# Changes to a minibinder for a Pseudoalteromonas DUF6702 family protein

The target was a DUF6702 family protein from Pseudoalteromonas.

Target sequence: MNTKLLIMSLLFVSSSGVAHQLKSAKTTVHINRVNGHVEVLHRYYVHDVEHAAEVLFGTNTDIFTNMEAQKRFADYVSEHVHFKVAGGKRLSLVNLGTHIDGPFFIVYQETQSSGKHAIVSMQNRVLQDIWPEQINMVYFEEKNSIRSLHFDKGDDWLPIIFNEAR

Starting binder sequence: MKKFANQQILFELEQIVKEKREKGVEISFAEEFEIIQLLLQLGKTTDKEEAKKLKKKAKEKLKKYLGLKEEEIDEFFVKAFKNFQ

Predicted starting complex, target first:
């Protein structure tokens, strides 16, 4: 079954509930001034994660009570969000953990090194393989300013300049 | 389900973390996540002795990682757990 047919099946099943729901996510990125780690927080709607887990891991997946399913979703996130630093190398992030905050599923990531991290581009395709309308908003937080990117389906690597000096 | 009570806990912690960051006190994500787990477990537990232990640990971490004074910690718990009886 091709991706188009699978997407149509998902839309049919949830058409009455999804037709009025914005498919979006929020990610924040900042550099911790004490340890120099890049810290990344992802916020997804828990209903979207629940549906995605059914597609990715099977129809009996309960994201609310199954800690392994939560970990598997966090691993899926890490496979679809990437940063490049100056020189072209990808930033190495680890998953710290997850929790549910009301209607939101939260994923925490950080680097394990305190080296300088001059991020020059980002890729964020999370949930876009499931919903073509998914918009992933990313905010790069500095002391006095915020820069943003937004990723629609079809976006790949988008340029940004973000480092601890800013 | 008790998910709205967790929202208040997390909201009040987020406000303190933001305020402290503006004043130059920065908690790591690992430290913040540790506090979050303690507070969420505290909001979930029904055993009074377990709750006392969790609250004591959370107070120690709030003081250690965020530099909160006892009065600020007391105010945090009042605000964060206002929907708990």
């Amino acid at each position: 079954m091709n991706t188009k047919l699978l997407i149509m099946s998902l839309l049919f099943v949830s058409s009455s509930g999804v037709a009025h729901q914005l498919k979006s996510a929020k990610t924040t990125v900042h550099i911790n001034r004490v340890n120099g780690h890049v810290e990344v927080l992802h916020r997804y709607y828990v209903h979207d994660v629940e549906h995605a887990a059914e597609v990715l891991f099977g129809t009996n997946t309960d994201i609310f009570t199954n800690m392994e399913a939560q970990k598997r979703f966090a691993d899926y996130v890490s496979e679809h969000v990437h940063f490049k630093v100056a020189g072209g190398k990808r930033l190495s992030l680890v998953n710290l953990g997850t929790h549910i905050d009301g209607p939101f599923f939260i994923v925490y990531q950080e680097t394990q090194s305190s080296g300088k991290h001059a991020i020059v581009s980002m890729q964020n395709r999370v949930l876009q393989d499931i919903w073509p309308e998914q918009i992933n908003m990313v905010y790069f937080e500095e002391k006095n300013s915020i820069r943003s990117l937004h990723f629609d389906k079809g976006d790949d690597w988008l340029p940004i300049i973000f480092n601890e000096a800013r | 389900m008790k998910k709205f009570a967790n929202q208040q806990i997390l909201f009040e912690l987020e406000q303190i973390v933001k305020e402290k960051r503006e004043k130059g006190v920065e908690i790591s994500f690992a430290e913040e996540f540790e506090i979050i787990q303690l507070l969420l477990q505290l909001g979930k537990t029904t055993d009074k002795e377990e709750a006392k232990k969790l609250k004591k640990k959370a107070k120690e971490k709030l003081k250690k990682y965020l530099g909160l004074k006892e009065e600020e910690i007391d105010e945090f718990f009042v605000k964060a757990f206002k929907n708990f009886q």

All structures and binding effects described here were computed, and experiments might show something different.

## Step 1: F4T, E14K, K18Q and R21L

With F4T, E14K, K18Q and R21L in place, predicted binding rose, and this variant became the current lead. In the binder's first helix, Glu14 had made no stable contact, whereas Lys14 formed a salt bridge with target Asp101. Leu21 packed against target Arg166, replacing Arg21's backbone hydrogen bond to target Arg33. Binder Glu26 gained a salt bridge with Arg166 but stopped packing on Arg33, and binder Leu40 lost contact with target His99. Positions 4 and 18 had no lasting contacts. The new charge pairs plausibly helped, although no change was isolated.

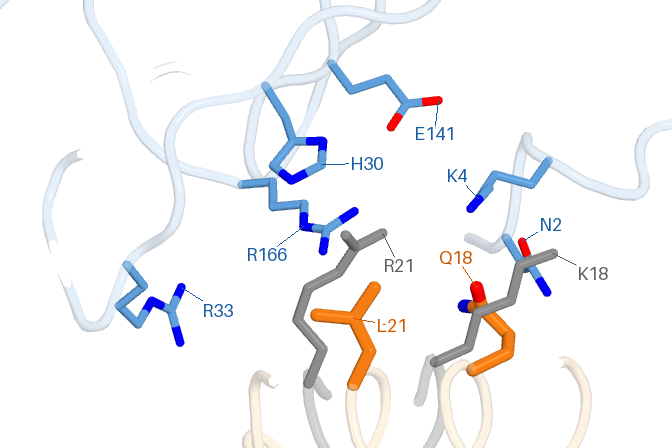
R21L and K18Q with target residues including Arg33 and Arg166; old side chains are gray, new ones orange and target residues blue. In every panel, a dashed line is a polar contact in that particular model; the description keeps to bonds found in a majority of the models.

## Step 2: L10Y, F33Q and Q37S

Together, L10Y, F33Q and Q37S severely impaired predicted binding, and no reliable pose emerged. In the current lead, binder Leu10 lay against target His99 and Asp101, while Phe33, in the second helix, covered target Leu96, Gly97, Thr98 and Tyr108. Binder Gln37 only grazed Thr98. A polar glutamine may have suited that largely nonpolar patch poorly, or tyrosine may have crowded position 10.

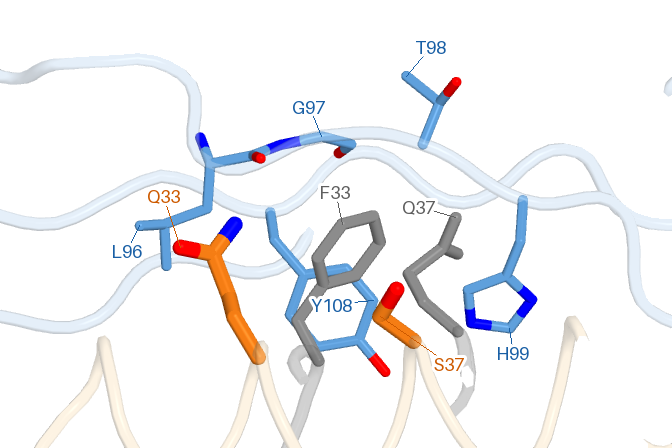
F33Q and Q37S overlaid on the earlier pose, with target Leu96 to His99 and Tyr108.

## Step 3: Q7E, L21P, E26S and A30I

For Q7E, L21P, E26S and A30I, the affinity prediction pointed sharply down, and the binder could not be placed with confidence. Binder Gln7, Leu21 and Ala30 had packed against target Gly102, Arg166 and Leu96, respectively. Serine could not reproduce the salt bridge from binder Glu26 to Arg166, and proline may have distorted the first helix, but the cause remained unresolved.

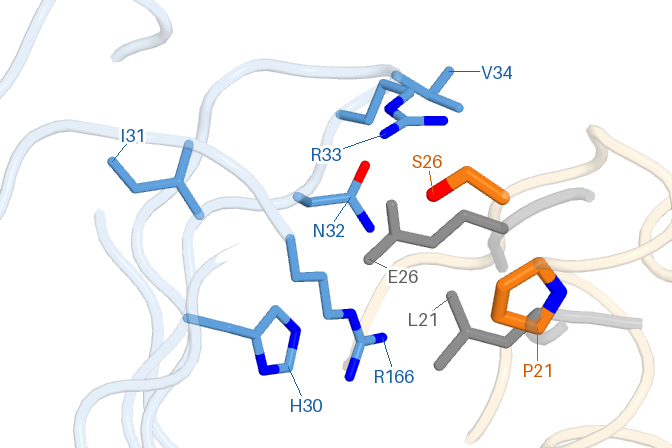
E26S and L21P overlaid on the earlier pose, with target His30 to Val34 and Arg166.

## Step 4: Q7E, I27S and Q37M

Following Q7E, I27S and Q37M, modelled affinity decreased greatly relative to the current lead. Each new residue kept its predecessor's contact: Glu7 packed on target Gly102, Ser27 made a backbone hydrogen bond to target Asn32, and Met37 brushed target Thr98. The binder shifted, however, and its Leu21 and Glu26 both lost target Arg166. Those losses may have mattered, although the local contacts did not explain the movement.

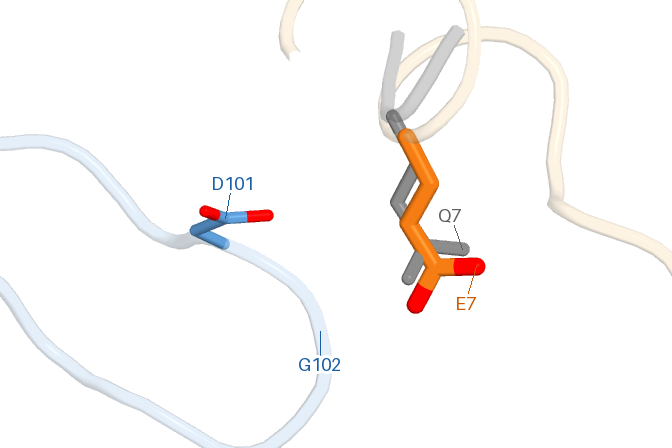
Q7E with target Asp101 and Gly102.

## Step 5: F29M

Modelling suggested that, upon F29M, the binder gained affinity, and the variant became the current lead. Like phenylalanine, Met29 in the second helix made a backbone hydrogen bond to target Glu39 and packed against target Glu39, Val40, Leu41 and Tyr108. It gave up target His30 and reached target Leu96, while binder Glu26 gained a hydrogen bond to target Asn32. A flexible nonpolar chain probably fitted this strand surface better than a rigid ring.

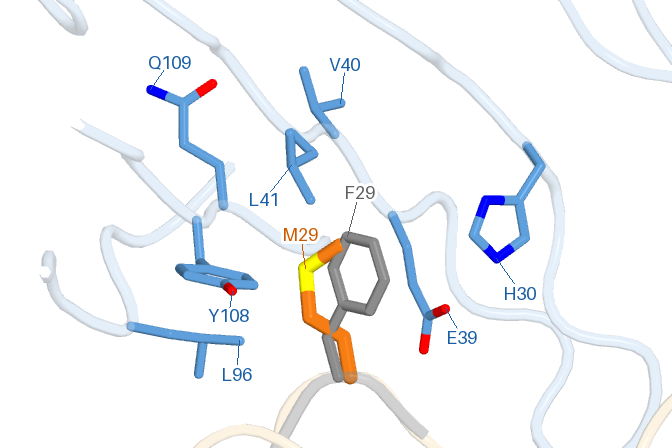
F29M with target residues including Glu39, Val40, Leu41, Leu96 and Tyr108.

## Step 6: Q7S, K14Y, E26N and A30N

The variant with Q7S, K14Y, E26N and A30N was predicted to bind far less strongly than the current lead and had no dependable pose. Asn26 lacked the charge that had paired binder Glu26 with target Arg166, and Asn30 brought a polar group to a position facing target Leu96. Binder Gln7 had rested on target Gly102, and Lys14 had only skimmed target Asp101 in this lead. Any of these changes could have contributed.

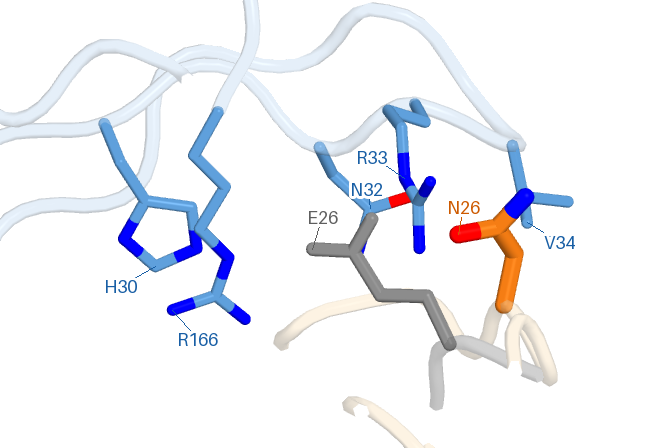
E26N overlaid on the earlier pose, with target residues including Asn32, Arg33 and Arg166.

## Step 7: A30R, F33V and L42A

With A30R, F33V and L42A in place, computed binding rose, making this the current lead. Binder Arg30 kept alanine's packing against target Leu96 and extended to target Glu110, forming a salt bridge. The smaller Val33 retained target Leu96 and Tyr108 but released Gly97, Thr98 and His99. Position 42 had no persistent contact. The pose shifted, and binder Glu26 lost its hold on target Asn32 and Arg33. Arginine may have suited a site with both a nonpolar surface and an acid, but its contribution was not tested alone.

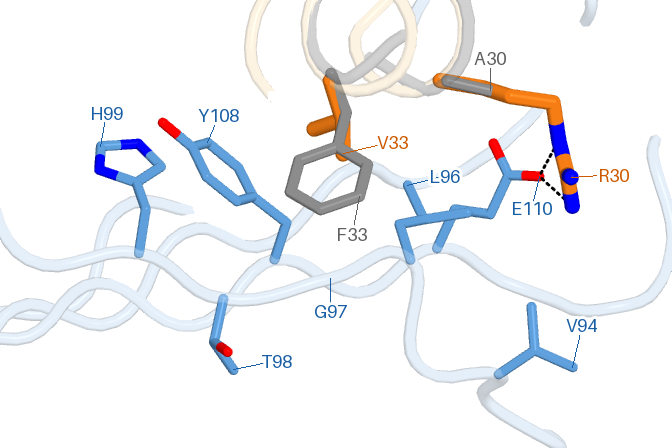
F33V and A30R with target residues including Leu96, Tyr108 and Glu110.

## Step 8: M29R

M29R impaired predicted binding, and the current lead was kept. Arg29 preserved the backbone hydrogen bond to target Glu39 and still packed on target Glu39, Leu41 and Tyr108, but it lost Val40 and Leu96. Binder Val33 picked up target Gly97. No salt bridge formed despite the neighbouring glutamate, suggesting that the site rewarded nonpolar packing more than a complementary charge.

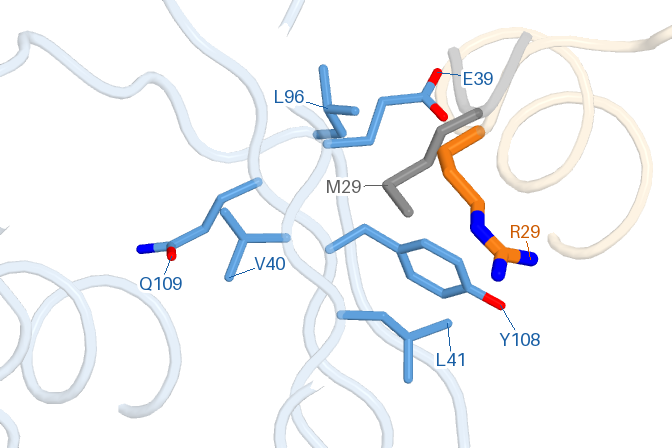
M29R with target residues including Glu39, Val40, Leu41, Leu96 and Tyr108.

## Step 9: E26S, L62M and E70Q

For E26S, L62M and E70Q, the affinity prediction was essentially flat, and the variant was not carried forward. By now binder Glu26 only grazed target Val34, as did its serine replacement. Positions 62 and 70, in the third and fourth helices, made no stable target contact. The loop glutamate thus appeared dispensable in this pose, despite its earlier interactions.

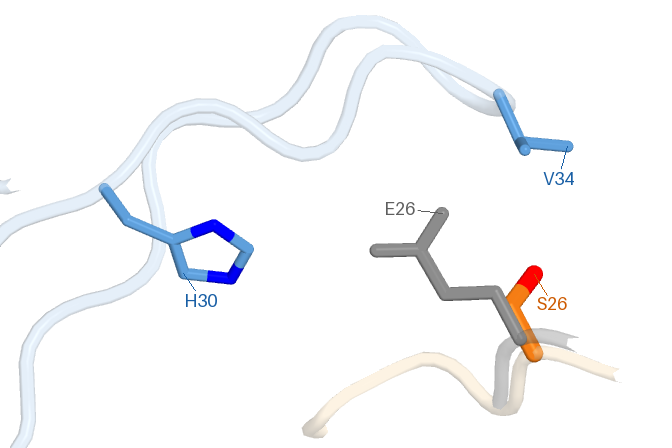
E26S with target His30 and Val34.

## Step 10: Q7M, K14M and S28N

Following Q7M, K14M and S28N, expected affinity decreased steeply, and no credible pose was found. Methionine could not maintain the salt bridge between binder Lys14 and target Asp101, which offered one explanation. However, binder Gln7 had packed on target Gly102, and the loop residue Ser28 had lightly touched target Asn32, Asn35 and Glu39, where a larger side chain might not have fitted.

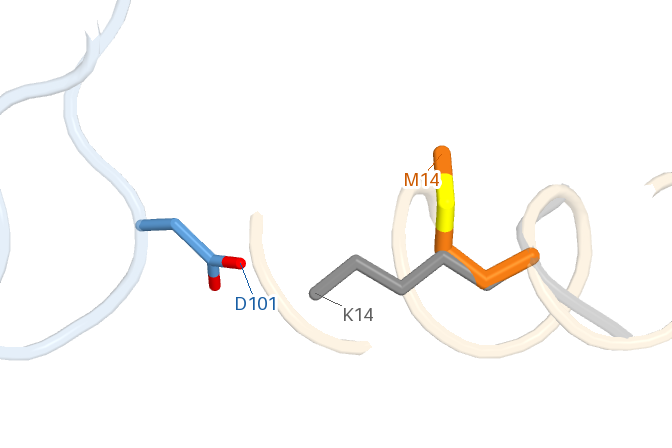
K14M overlaid on the earlier pose, with target Asp101.

## Step 11: V78K

Modelling suggested that, upon V78K, the binder retained about the same affinity, so the current lead stayed. Neither valine nor lysine at this fourth-helix position engaged the target consistently, which probably explained why the added charge mattered little.

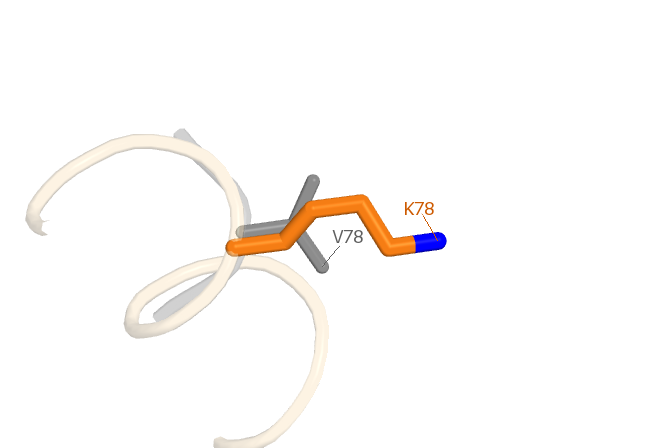
V78K, with no target residue near enough to be drawn.

## Step 12: A5P, E19K, M29S and Q37H

The variant with A5P, E19K, M29S and Q37H appeared in the predictions to bind much less strongly than the current lead, with no trustworthy pose. Serine was probably too small and polar to replace Met29 against target Val40, Leu41, Leu96 and Tyr108. Binder Gln37 had been hydrogen bonded to the backbone of target Thr98, a bond histidine might not reproduce. Positions 5 and 19 had no lasting contacts, although proline could have disturbed the first helix.

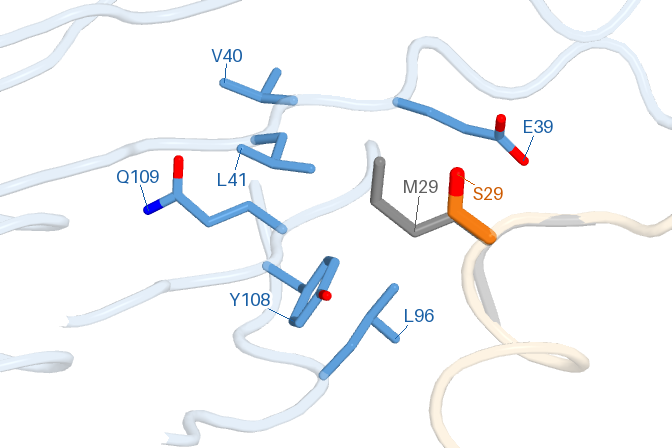
M29S overlaid on the earlier pose, with target residues including Val40, Leu41, Leu96 and Tyr108.

## Step 13: L10F, K14L, I36R and L40F

With L10F, K14L, I36R and L40F in place, predicted binding fell a long way. Binder Leu10, Ile36 and Leu40 had all packed against target His99, and Lys14 had paired with target Asp101. In the shifted pose, Phe10, Leu14 and Phe40 made no stable contact, Arg36 barely reached target His99 and Tyr108, and binder Gln7 left target Gly102. The bulkier side chains may have prevented close packing around His99, compounding the loss of the salt bridge.

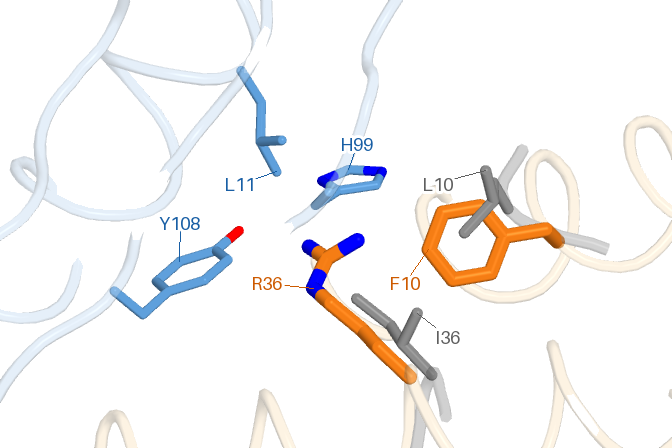
L10F and I36R with target Leu11, His99 and Tyr108, the old binder overlaid on the new pose.

## Step 14: Q7E

Q7E alone left predicted binding about where it was, and it was not adopted. Glu7 still packed on target Gly102 and added a hydrogen bond to its backbone, but it also placed a negative charge near target Asp101. These effects may have cancelled. The result suggested that the accompanying changes drove the losses in steps 3 and 4, although those steps began from an earlier lead.

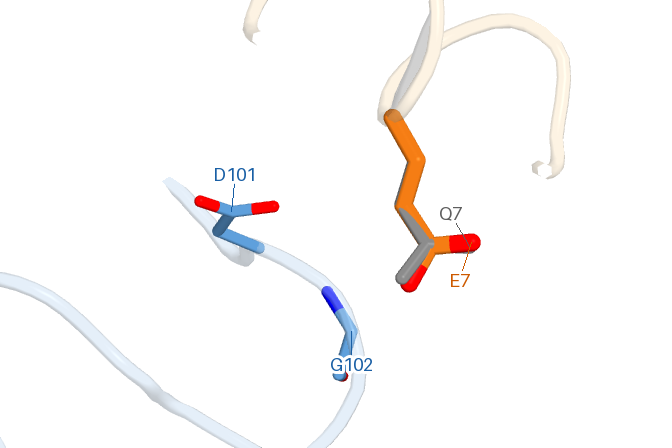
Q7E with target Asp101 and Gly102, the old binder overlaid on the new pose.

## Step 15: E19K, K56E and I73V

For E19K, K56E and I73V, the affinity prediction was roughly level, leaving the current lead unchanged. None of these positions, in the first, third and fourth helices, held a target contact before or after. Even the charge reversals seemed to be tolerated away from the interface.

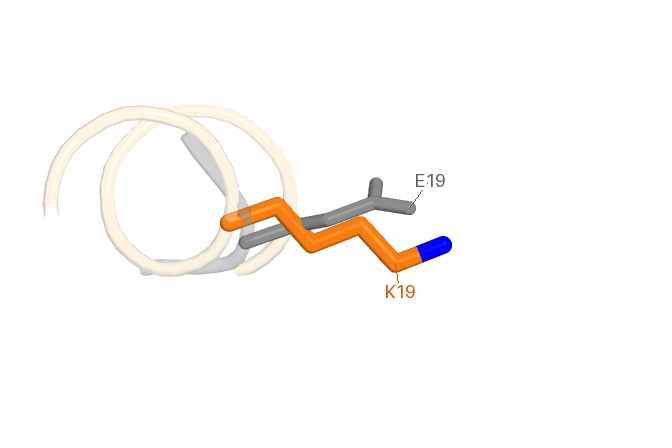
E19K, with no target residue within drawing range.

## Step 16: Q7K, K14H and S28N

Following Q7K, K14H and S28N, modelled affinity decreased drastically, and the binder's placement was uncertain. Histidine, shorter than lysine and mostly uncharged, was unlikely to preserve the salt bridge to target Asp101. As in step 10, binder Gln7 beside target Gly102 and Ser28 near target Asn32, Asn35 and Glu39 changed too, so the loss could not be assigned to position 14.

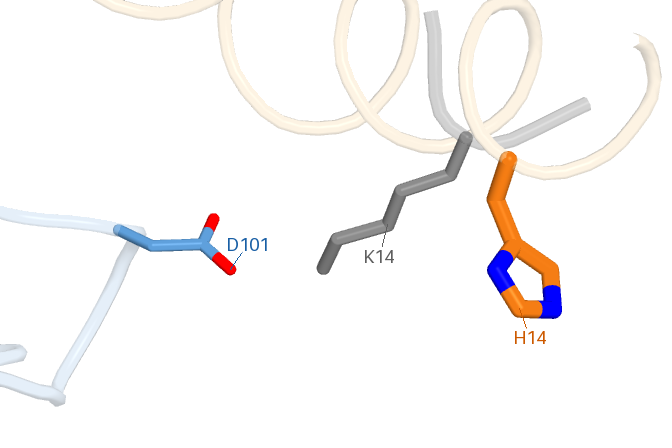
K14H overlaid on the earlier pose, with target Asp101.

## Final design and target preferences

The best design came from step 7 and carried F4T, E14K, K18Q, R21L, F29M, A30R, F33V and L42A. It was predicted to bind far better than the starting binder, with a confidently modelled interface.

Final binder sequence: MKKTANQQILFELKQIVQEKLEKGVEISMREEVEIIQLLLQAGKTTDKEEAKKLKKKAKEKLKKYLGLKEEEIDEFFVKAFKNFQ

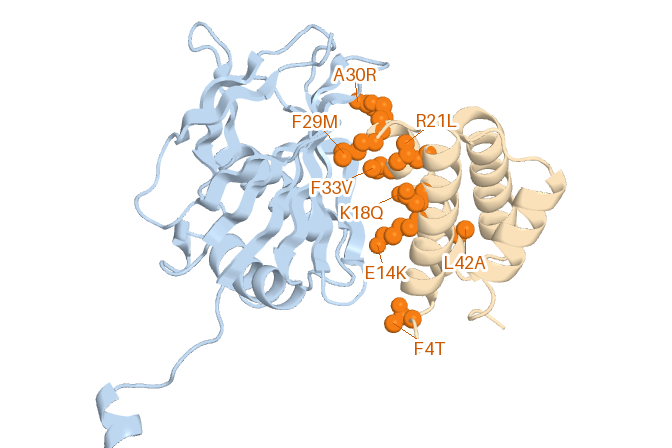
The whole final complex, with the target pale blue, the binder pale orange and side chains differing from the start as orange spheres.

The predictions favored a binder whose second helix packed against the target's strands. The clearest preference, supported by single changes, was for a flexible nonpolar residue at binder position 29: methionine, contacting target Glu39, Val40, Leu41, Leu96 and Tyr108, outperformed both phenylalanine and arginine. Beside it, a compact valine at position 33 sufficed against Leu96 and Tyr108.

Combined changes gave less direct support for aliphatic residues at binder positions 10, 36 and 40 around target His99, and for long basic residues at positions 14 and 30, paired with target Asp101 and Glu110. Binder Gln37 bonded to the backbone of target Thr98, and position 7 accepted glutamine or glutamate against target Gly102.

The predictions argued against arginine at position 29 and, more tentatively, against polar residues at 29 or 33, extra bulk around His99, prolines in the first helix and the removal of Lys14. Changes confined to positions with little or no target contact offered no predicted gain.